A nanobody against a Methanotrichaceae molybdenum cofactor synthesis domain protein

The nanobody covered a surface made of a charged helix with an exposed leucine, a second short helical stretch, and the neighbouring strands and loops. The target was a molybdenum cofactor synthesis domain protein from Methanotrichaceae, possibly a single domain of it. All structures and binding effects described here were computed, and none was measured in a laboratory.

Target sequence: MIIDVVVVSTSRFRRFGAAAEPKGAEDLSGRAILDRLEAAGRSFTYRLIPDGAEEVRRAILESEADVVVLCGGTGLAPGDMTIEGAEPLFDKTIPGFGEIFRQRSQEEVGTRAILTRAAAGVVGGVPVFCLPGSPSAASLGIDLILAEVDHILHHISE

Starting nanobody (VHH) sequence: QVQLQESGGGLVQAGSSLRLACAATGSISSFYAMGWYRQAPGKQRGMVAIILSGGTTFYADSVKGRFTISRDNAKNTVYLQMNSLKPEDTATYYCHAGPLRGRGYRGGGGVYWGQGTQVTVSS

Structure prediction before any mutation:
């Protein structure tokens, strides 16, 4: 199983280009995700892309990985297009991912968890997860993914 | 083994139309998405148009209203109708298919590319 970690940030992309690792892009959220994947013994790839619904769809559809994790671009600003790019591709949604994500976020931020946009779905047999871009949100998201990803992949293959 | 073969490219004048075809050796209904990408010299390969198995389409902003993607499952073929061609549309056009439908596929399989067909639009 290979997990494709796609970090979405226009500002980092403009400064660092298509970085192949978090250190080269000063990407604390990407580092938090990769450290957890390494500790869990999971194989992964990493890439940095700019914001945009087309960029997100391209990243998902070109991926050869078994799982895609998008991190960043989930906010309410007009340029935050990760969920808007990904959701139209879902042939099944996983609403419970966002629900549990917000429930866990509430313990740290209270009612501001209302603003937390996390989503998951299936794209042609590939589970796709959209995470907020902060290091704490990225860490929460990958911990939830690691807890359930094998089970999710098993059910998709049924 | 799936193979994708593009055809229909050529040299045309600005304002002309072309129709690209991408024939598959497997059933195109096996893929969740099929589409067209293009690459001009010195540029990165970029998405042009995508069609999902359910018929939903996506287009690059630069081609919206001029290009139409379609699929014909009976002929195992995906088409790109390109109208009102501009010199900026000059590129090698690549057919793309993936991911394979129906499971959490492993081993990087289920994504395929054609060899490309050249489209040249002169002013």
């Amino acid at each position: 199983m290979i997990i494709d970690v796609v970090v979405v940030s226009t500002s980092r992309f403009r400064r660092f280009g298509a970085a192949a690792e978090p250190k080269g892009a000063e990407d604390l959220s990407g580092r938090a995700i990769l450290d957890r994947l390494e500790a869990a013994g999971r194989s992964f790839t990493y890439r940095l892309i700019p914001d945009g619904a087309e960029e997100v769809r391209r990243a998902i559809l070109e991926s050869e990985a078994d799982v895609v994790v998008l991190c960043g671009g989930t906010g309410l600003a007009p340029g935050d297009m990760t969920i808007e790019g990904a959701e139209p591709l879902f042939d099944k949604t996983i609403p419970g991912f966002g629900e549990i994500f917000r429930q866990r976020s509430q313990e740290e931020v209270g009612t501001r968890a209302i603003l937390t946009r996390a989503a998951a779905g299936v794209v042609g047999g590939v589970p796709v997860f959209c995470l907020p871009g902060s290091p704490s949100a990225a860490s929460l998201g990958i911990d939830l993914i690691l807890a359930e990803v094998d089970h999710i992949l098993h059910h998709i293959s049924e | 083994q799936v193979q994708l073969q593009e055809s229909g490219g050529g040299l045309v004048q600005a304002g002309s139309s072309l129709r690209l075809a991408c024939a598959a050796t497997g059933s195109i209904s096996s893929f969740y998405a099929m589409g067209w990408y293009r690459q001009a010299p010195g540029k990165q390969r970029g998405m042009v148009a995508i069609i999902l198995s359910g018929g939903t389409t996506f287009y690059a902003d630069s081609v919206k209203g001029r290009f139409t993607i379609s699929r014909d499952n009976a002929k195992n073929t995906v088409y790109l109708q390109m109208n009102s061609l501009k010199p900026e549309d000059t590129a090698t056009y690549y057919c793309h298919a993936g991911p394979l439908r129906g499971r959490g596929y492993r081993g990087g399989g289920g994504v395929y590319w054609g060899q490309g067909t050249q489209v040249t639009v002169s002013s």

Residues are numbered sequentially along each chain, without an antibody numbering scheme. Every mutation was in the binder, and each trial was built on and compared with the running best, initially the starting design.

Trial 1. L100G was predicted to strengthen binding and became the running best. This CDR3 position only grazed target G124, both as leucine and as glycine, so the contacts did not explain the gain. Glycine may have let the loop bend more comfortably.

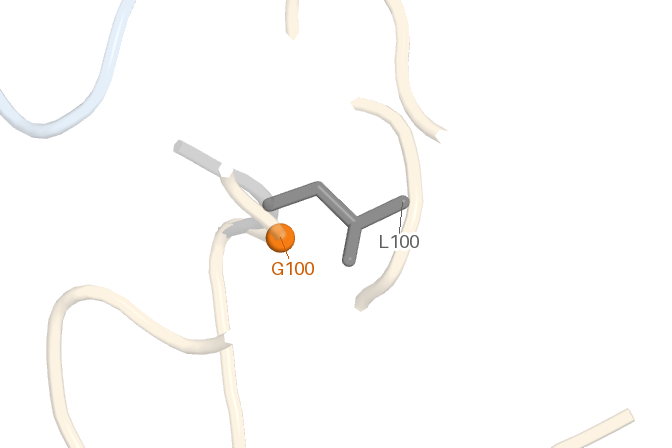
L100G, with no target residue near enough to draw; close-ups show the old side chain in gray, the new one in orange and target residues in blue. Dashes in these pictures mark polar contacts in a single prediction; the text follows the consensus of the predictions, so the two can differ.

Trial 2. With G98F/G100S, the modelled interface improved, and both CDR3 mutations were carried forward. G98 had hardly reached target L61, whereas F98 packed against target L61, V123, G124 and V126. S100 remained marginal. Binder R101 gained hydrogen bonds to the backbone of target A65 and G124, while binder A33 lost its packing on target L61. A ring covering a hydrophobic patch was a plausible cause, although the mutations were not tested separately.

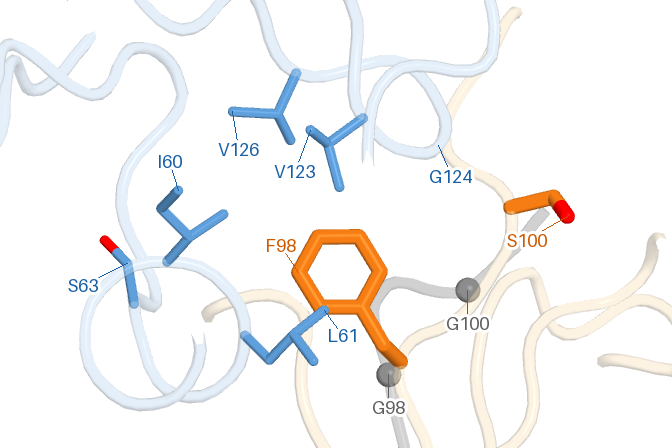
G98F/G100S, with target I60, L61, S63, V123, G124 and V126.

Trial 3. F58L was expected to give a weaker binder and was dropped. In CDR2, F58 had spanned target R57, P88 and L89, but the smaller leucine packed only on P88. Framework contacts with the target helix also rearranged. The leucine's shorter reach may have been costly in this setting.

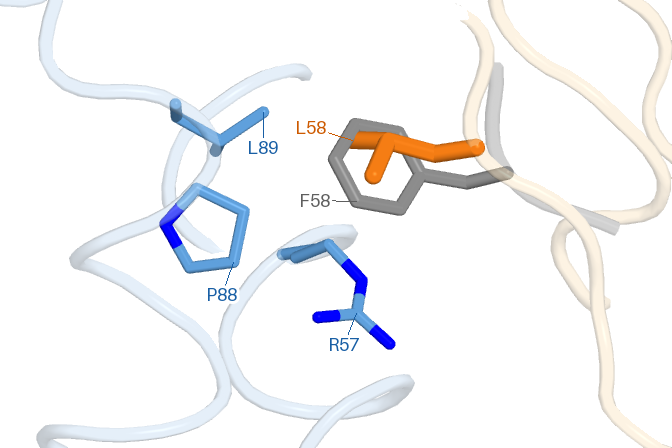
F58L, with target R57, P88 and L89.

Trial 4. Y32N/G109R was predicted to weaken binding sharply and was discarded. In CDR1, Y32 had hydrogen-bonded to the backbone of target L89 and packed on target D91, V123 and G124. G109, in CDR3, had only brushed target E64. The variant could not be placed reliably, so its new contacts were unknown. Losing the tyrosine was the likelier cause, but a bulky arginine could also have disturbed CDR3.

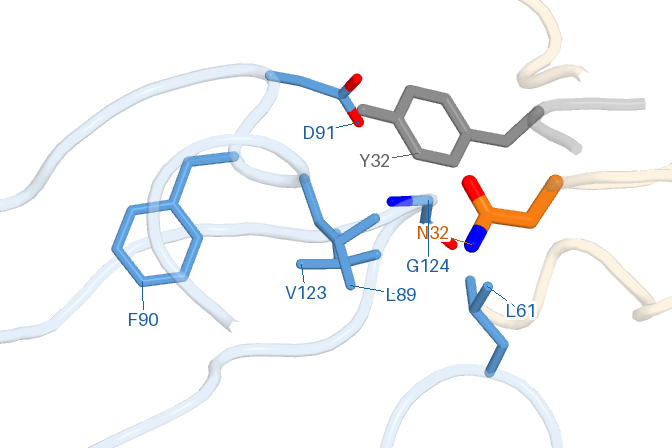
Y32N, with target L61, L89, F90, D91, V123 and G124.

Trial 5. The modelled interface deteriorated with A33S/F58L, and neither mutation was kept. Serine at CDR1 position 33 touched target L61 as lightly as alanine had. L58 again held target P88 while giving up R57 and L89. Since F58L alone had also fared worse, little could be concluded about the serine.

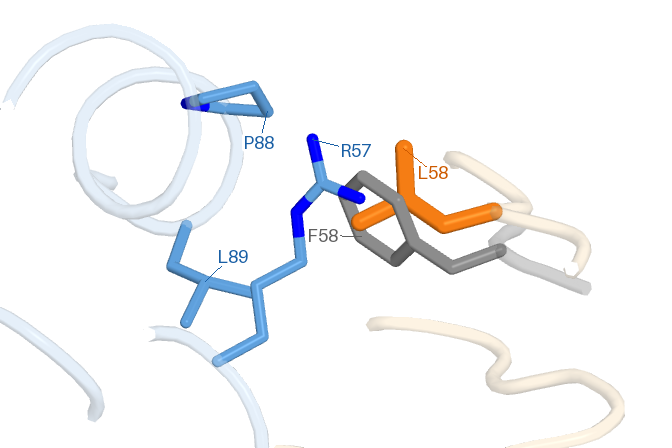
F58L, with target R57, P88 and L89.

Trial 6. T56S/F58L was expected to bind more weakly, leaving the running best unchanged. Neither threonine nor serine at CDR2 position 56 made a lasting target contact. L58 now packed on target R57 but not P88 or L89, and binder M47 lost target E54. The leucine again seemed unable to cover the ring's whole footprint.

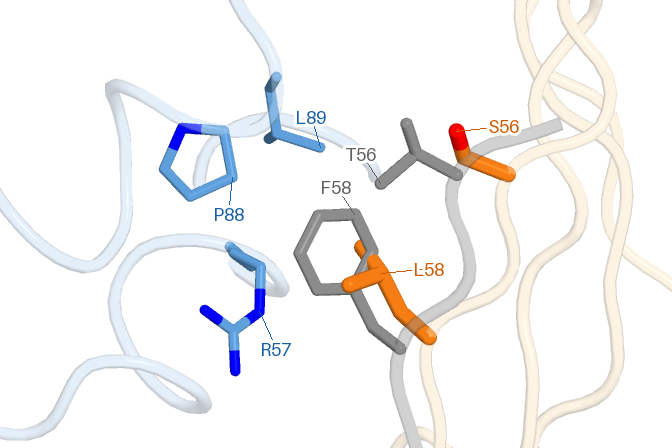
T56S/F58L, with target R57, P88 and L89.

Trial 7. V111D was predicted to weaken binding and was set aside. The CDR3 valine had rested lightly against target residues L61 to E64, and aspartate put a negative charge close to target E64. The pose shifted, and binder R45 and H96 lost hydrogen bonds with target R58 and L61, respectively. Repulsion at this acidic edge was the likely reason.

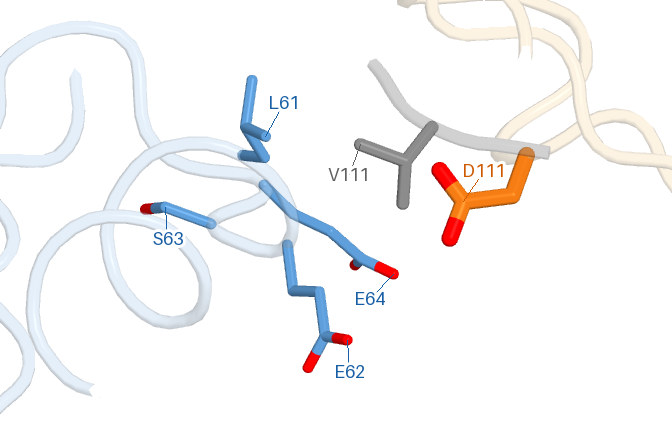
V111D, with target L61, E62, S63 and E64.

Trial 8. F58L/P99T was expected to make a stronger binder and became the running best. L58 packed on target R57 and P88, though not L89, while T99 in CDR3 only skimmed target G124, as proline had. Binder Y32 added a hydrogen bond to the backbone of target D91, and binder A33 regained target L61, although some packing on target E62 and G124 was lost. Because F58L alone had fared worse, the comparison pointed to P99T, at least alongside L58. Its own contacts offered no explanation, but removing proline's constraint may have let the loop settle differently.

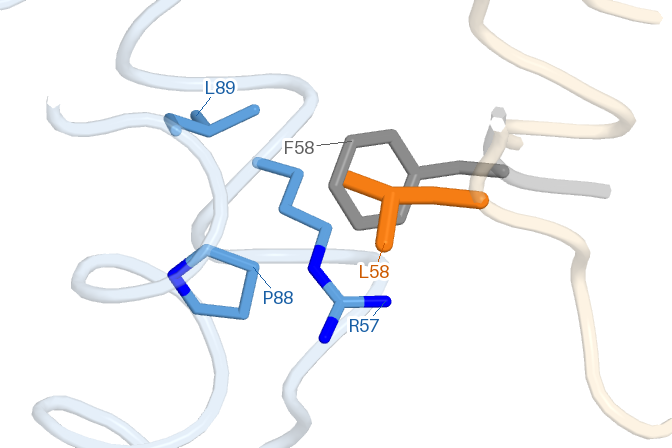
F58L, with target R57, P88 and L89.

Trial 9. Y32N/I50T made the modelled interface deteriorate severely and was rejected. Y32 had hydrogen-bonded to the backbone of target L89 and D91, and I50 in CDR2 had packed on target R57 and L61. With smaller polar residues at both positions, no trustworthy pose emerged. Either loss could have been responsible.

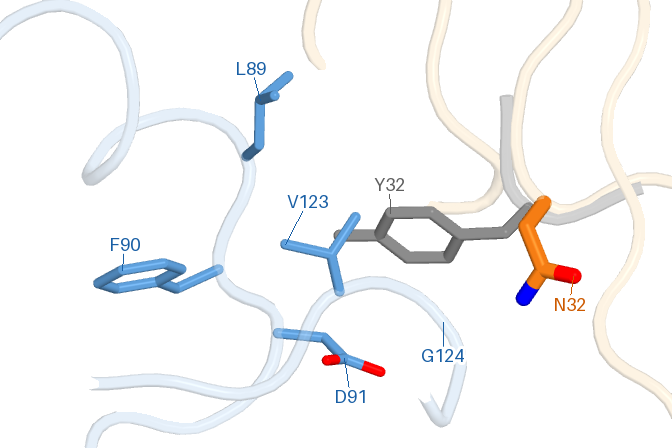
Y32N, with the variant laid onto the earlier design's pose beside target L89, F90, D91, V123 and G124.

Trial 10. A much weaker binder was predicted for A33I, so alanine stayed. A33 had packed on target L61, whereas isoleucine made only glancing contact with target L61, L89 and V123. Binder R45 and M47 lost their contacts with target R58 and E54, respectively. The branched side chain was probably too bulky to let the surfaces close, despite suiting their hydrophobic character.

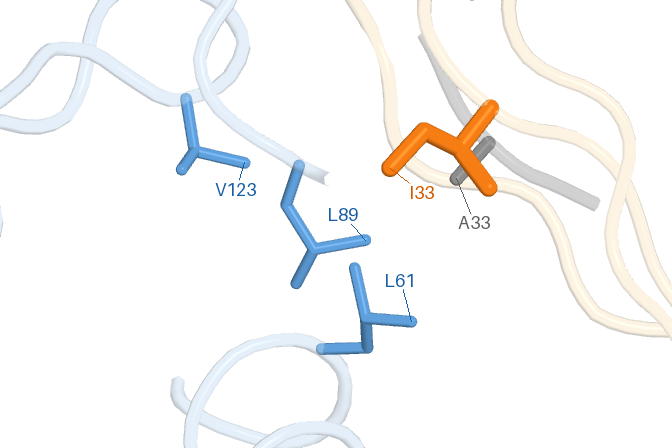
A33I, with target L61, L89 and V123.

Trial 11. Y32T/F98N was predicted to weaken binding greatly and was not kept. It removed the tyrosine's backbone hydrogen bonds and packing, together with the F98 ring lying on target L61, V123 and V126. The model found no dependable pose. Small polar residues were presumably poor cover for this patch, though the two effects could not be separated.

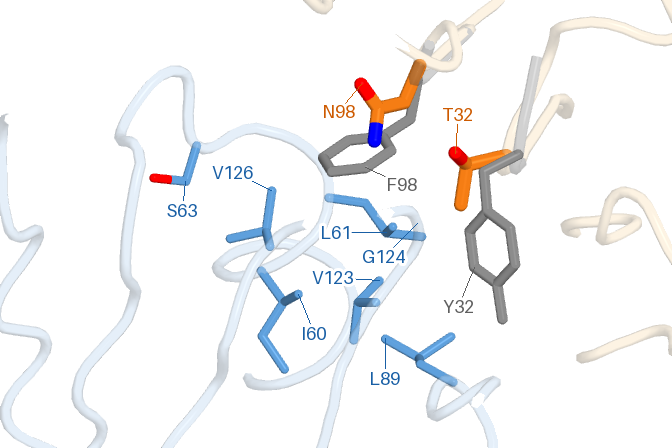
Y32T/F98N, with the variant laid onto the earlier design's pose beside target I60, L61, S63, L89, V123, G124 and V126.

Trial 12. With I50F the modelled interface deteriorated, and isoleucine was retained. I50 had packed on target R57 and L61, but phenylalanine kept only L61. Binder Y37 and W113 gained packing on target E62, while binder M47 lost target E54. The ring seemed to fit against the helix less well than the branched aliphatic chain.

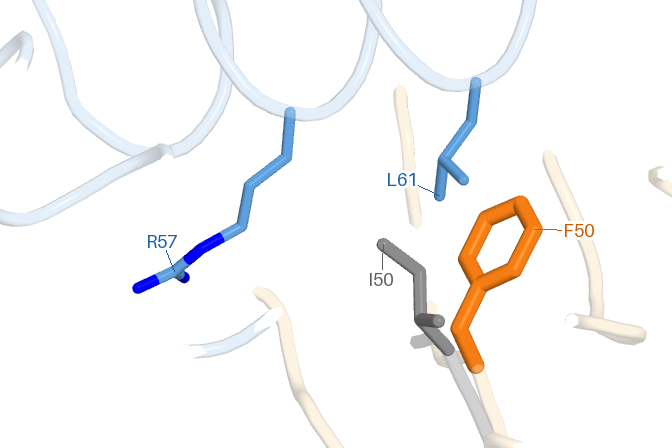
I50F, with target R57 and L61.

Trial 13. L52A/R106Y was expected to be a far weaker binder and was dropped. L52 in CDR2 had packed on target L89, and R106 in CDR3 had lightly touched target D66. Neither replacement held a stable contact. The pose moved, and binder Y32 lost its hydrogen bond to target D91. Both the lost hydrophobic contact and the removal of positive charge near an aspartate may have contributed.

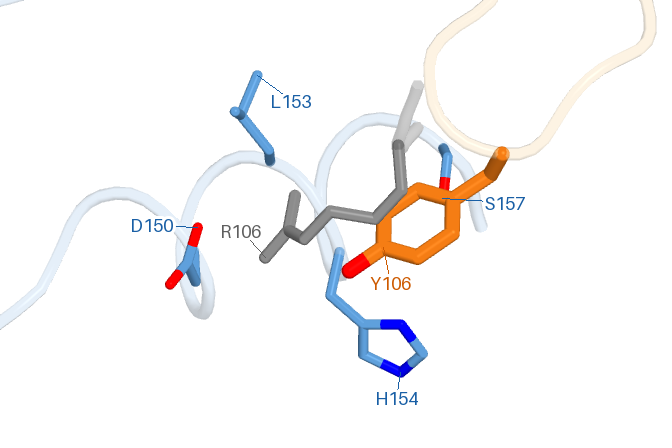
R106Y, with the old binder laid onto the new pose beside target D150, L153, H154 and S157.

Trial 14. F98L/G107T was predicted to weaken binding substantially, and the running best stood. Where F98 had covered target L61, V123 and V126, leucine only brushed L61. The backbone of G107 in CDR3 had hydrogen-bonded to target D66, but threonine lost that contact. Binder Y32 and A33 also lost contacts with target D91 and L61, respectively. Either mutation could have unsettled the interface.

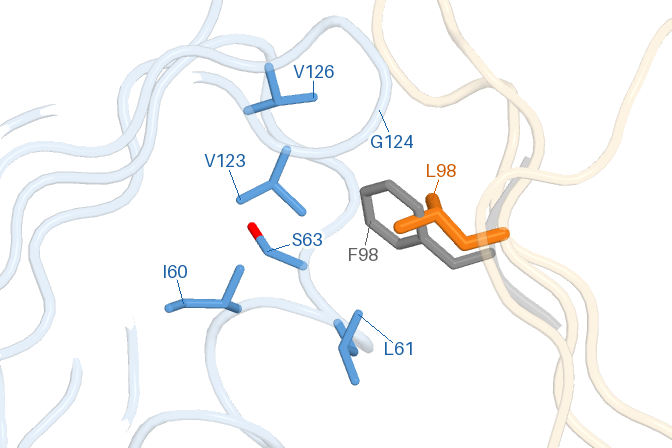
F98L, with target I60, L61, S63, V123, G124 and V126.

Trial 15. The modelled interface deteriorated markedly with F98L/R103Y, which was also discarded. L98 again made only faint contact with target L61, and binder Y32 and A33 suffered the same losses. In CDR3, R103 had grazed target S157, while Y103 packed on target L153 and S157. That added packing did not rescue the design. The repeated pattern suggested that leucine could not replace the ring, although F98L was never tried alone.

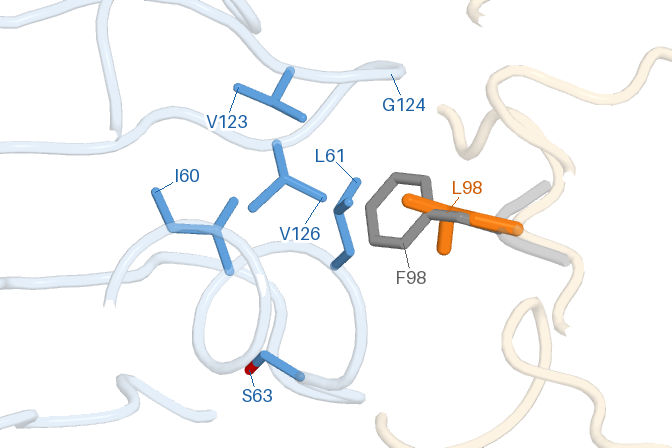
F98L, with target I60, L61, S63, V123, G124 and V126.

The best design overall came from trial 8 and carried F58L/G98F/P99T/L100S relative to the start. It was predicted to bind far more strongly than the starting nanobody, and its interface was modelled with confidence.

Final sequence: QVQLQESGGGLVQAGSSLRLACAATGSISSFYAMGWYRQAPGKQRGMVAIILSGGTTLYADSVKGRFTISRDNAKNTVYLQMNSLKPEDTATYYCHAFTSRGRGYRGGGGVYWGQGTQVTVSS

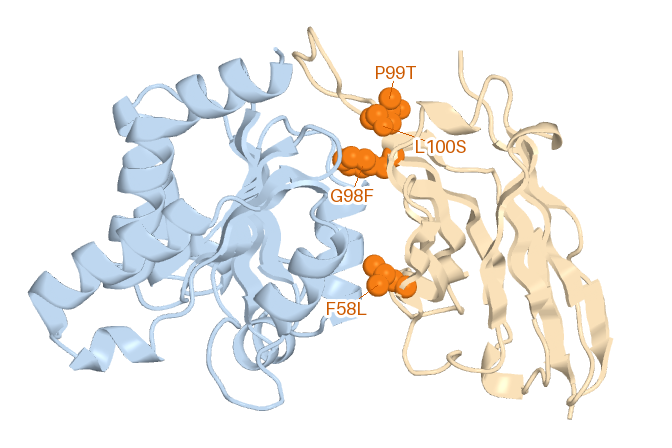
The whole final complex, with the target in pale blue, the binder in pale orange and side chains that differ from the start as orange spheres.

For this target, the predictions favored two aromatic anchors in the binder: phenylalanine at 98 over target L61, V123 and V126, and tyrosine at 32, reaching the backbone of target L89 and D91. Around target L61 they favored a small alanine at 33 and isoleucine at 50, with leucine at 52 covering target L89. In CDR3 they favored threonine at 99 and a small residue at 100. Leucine at 58, facing target R57 and P88, came out ahead only together with T99. The best model also relied on binder R101 for hydrogen bonds to the target backbone, and on binder Y105 and G107 for hydrogen bonds to target D66.

The predictions argued against extra bulk at binder positions 33 and 50, and against negative charge at 111 beside target E64. They also disfavored every variant that replaced Y32, L52 or F98 with something smaller, although that evidence came entirely from paired mutations.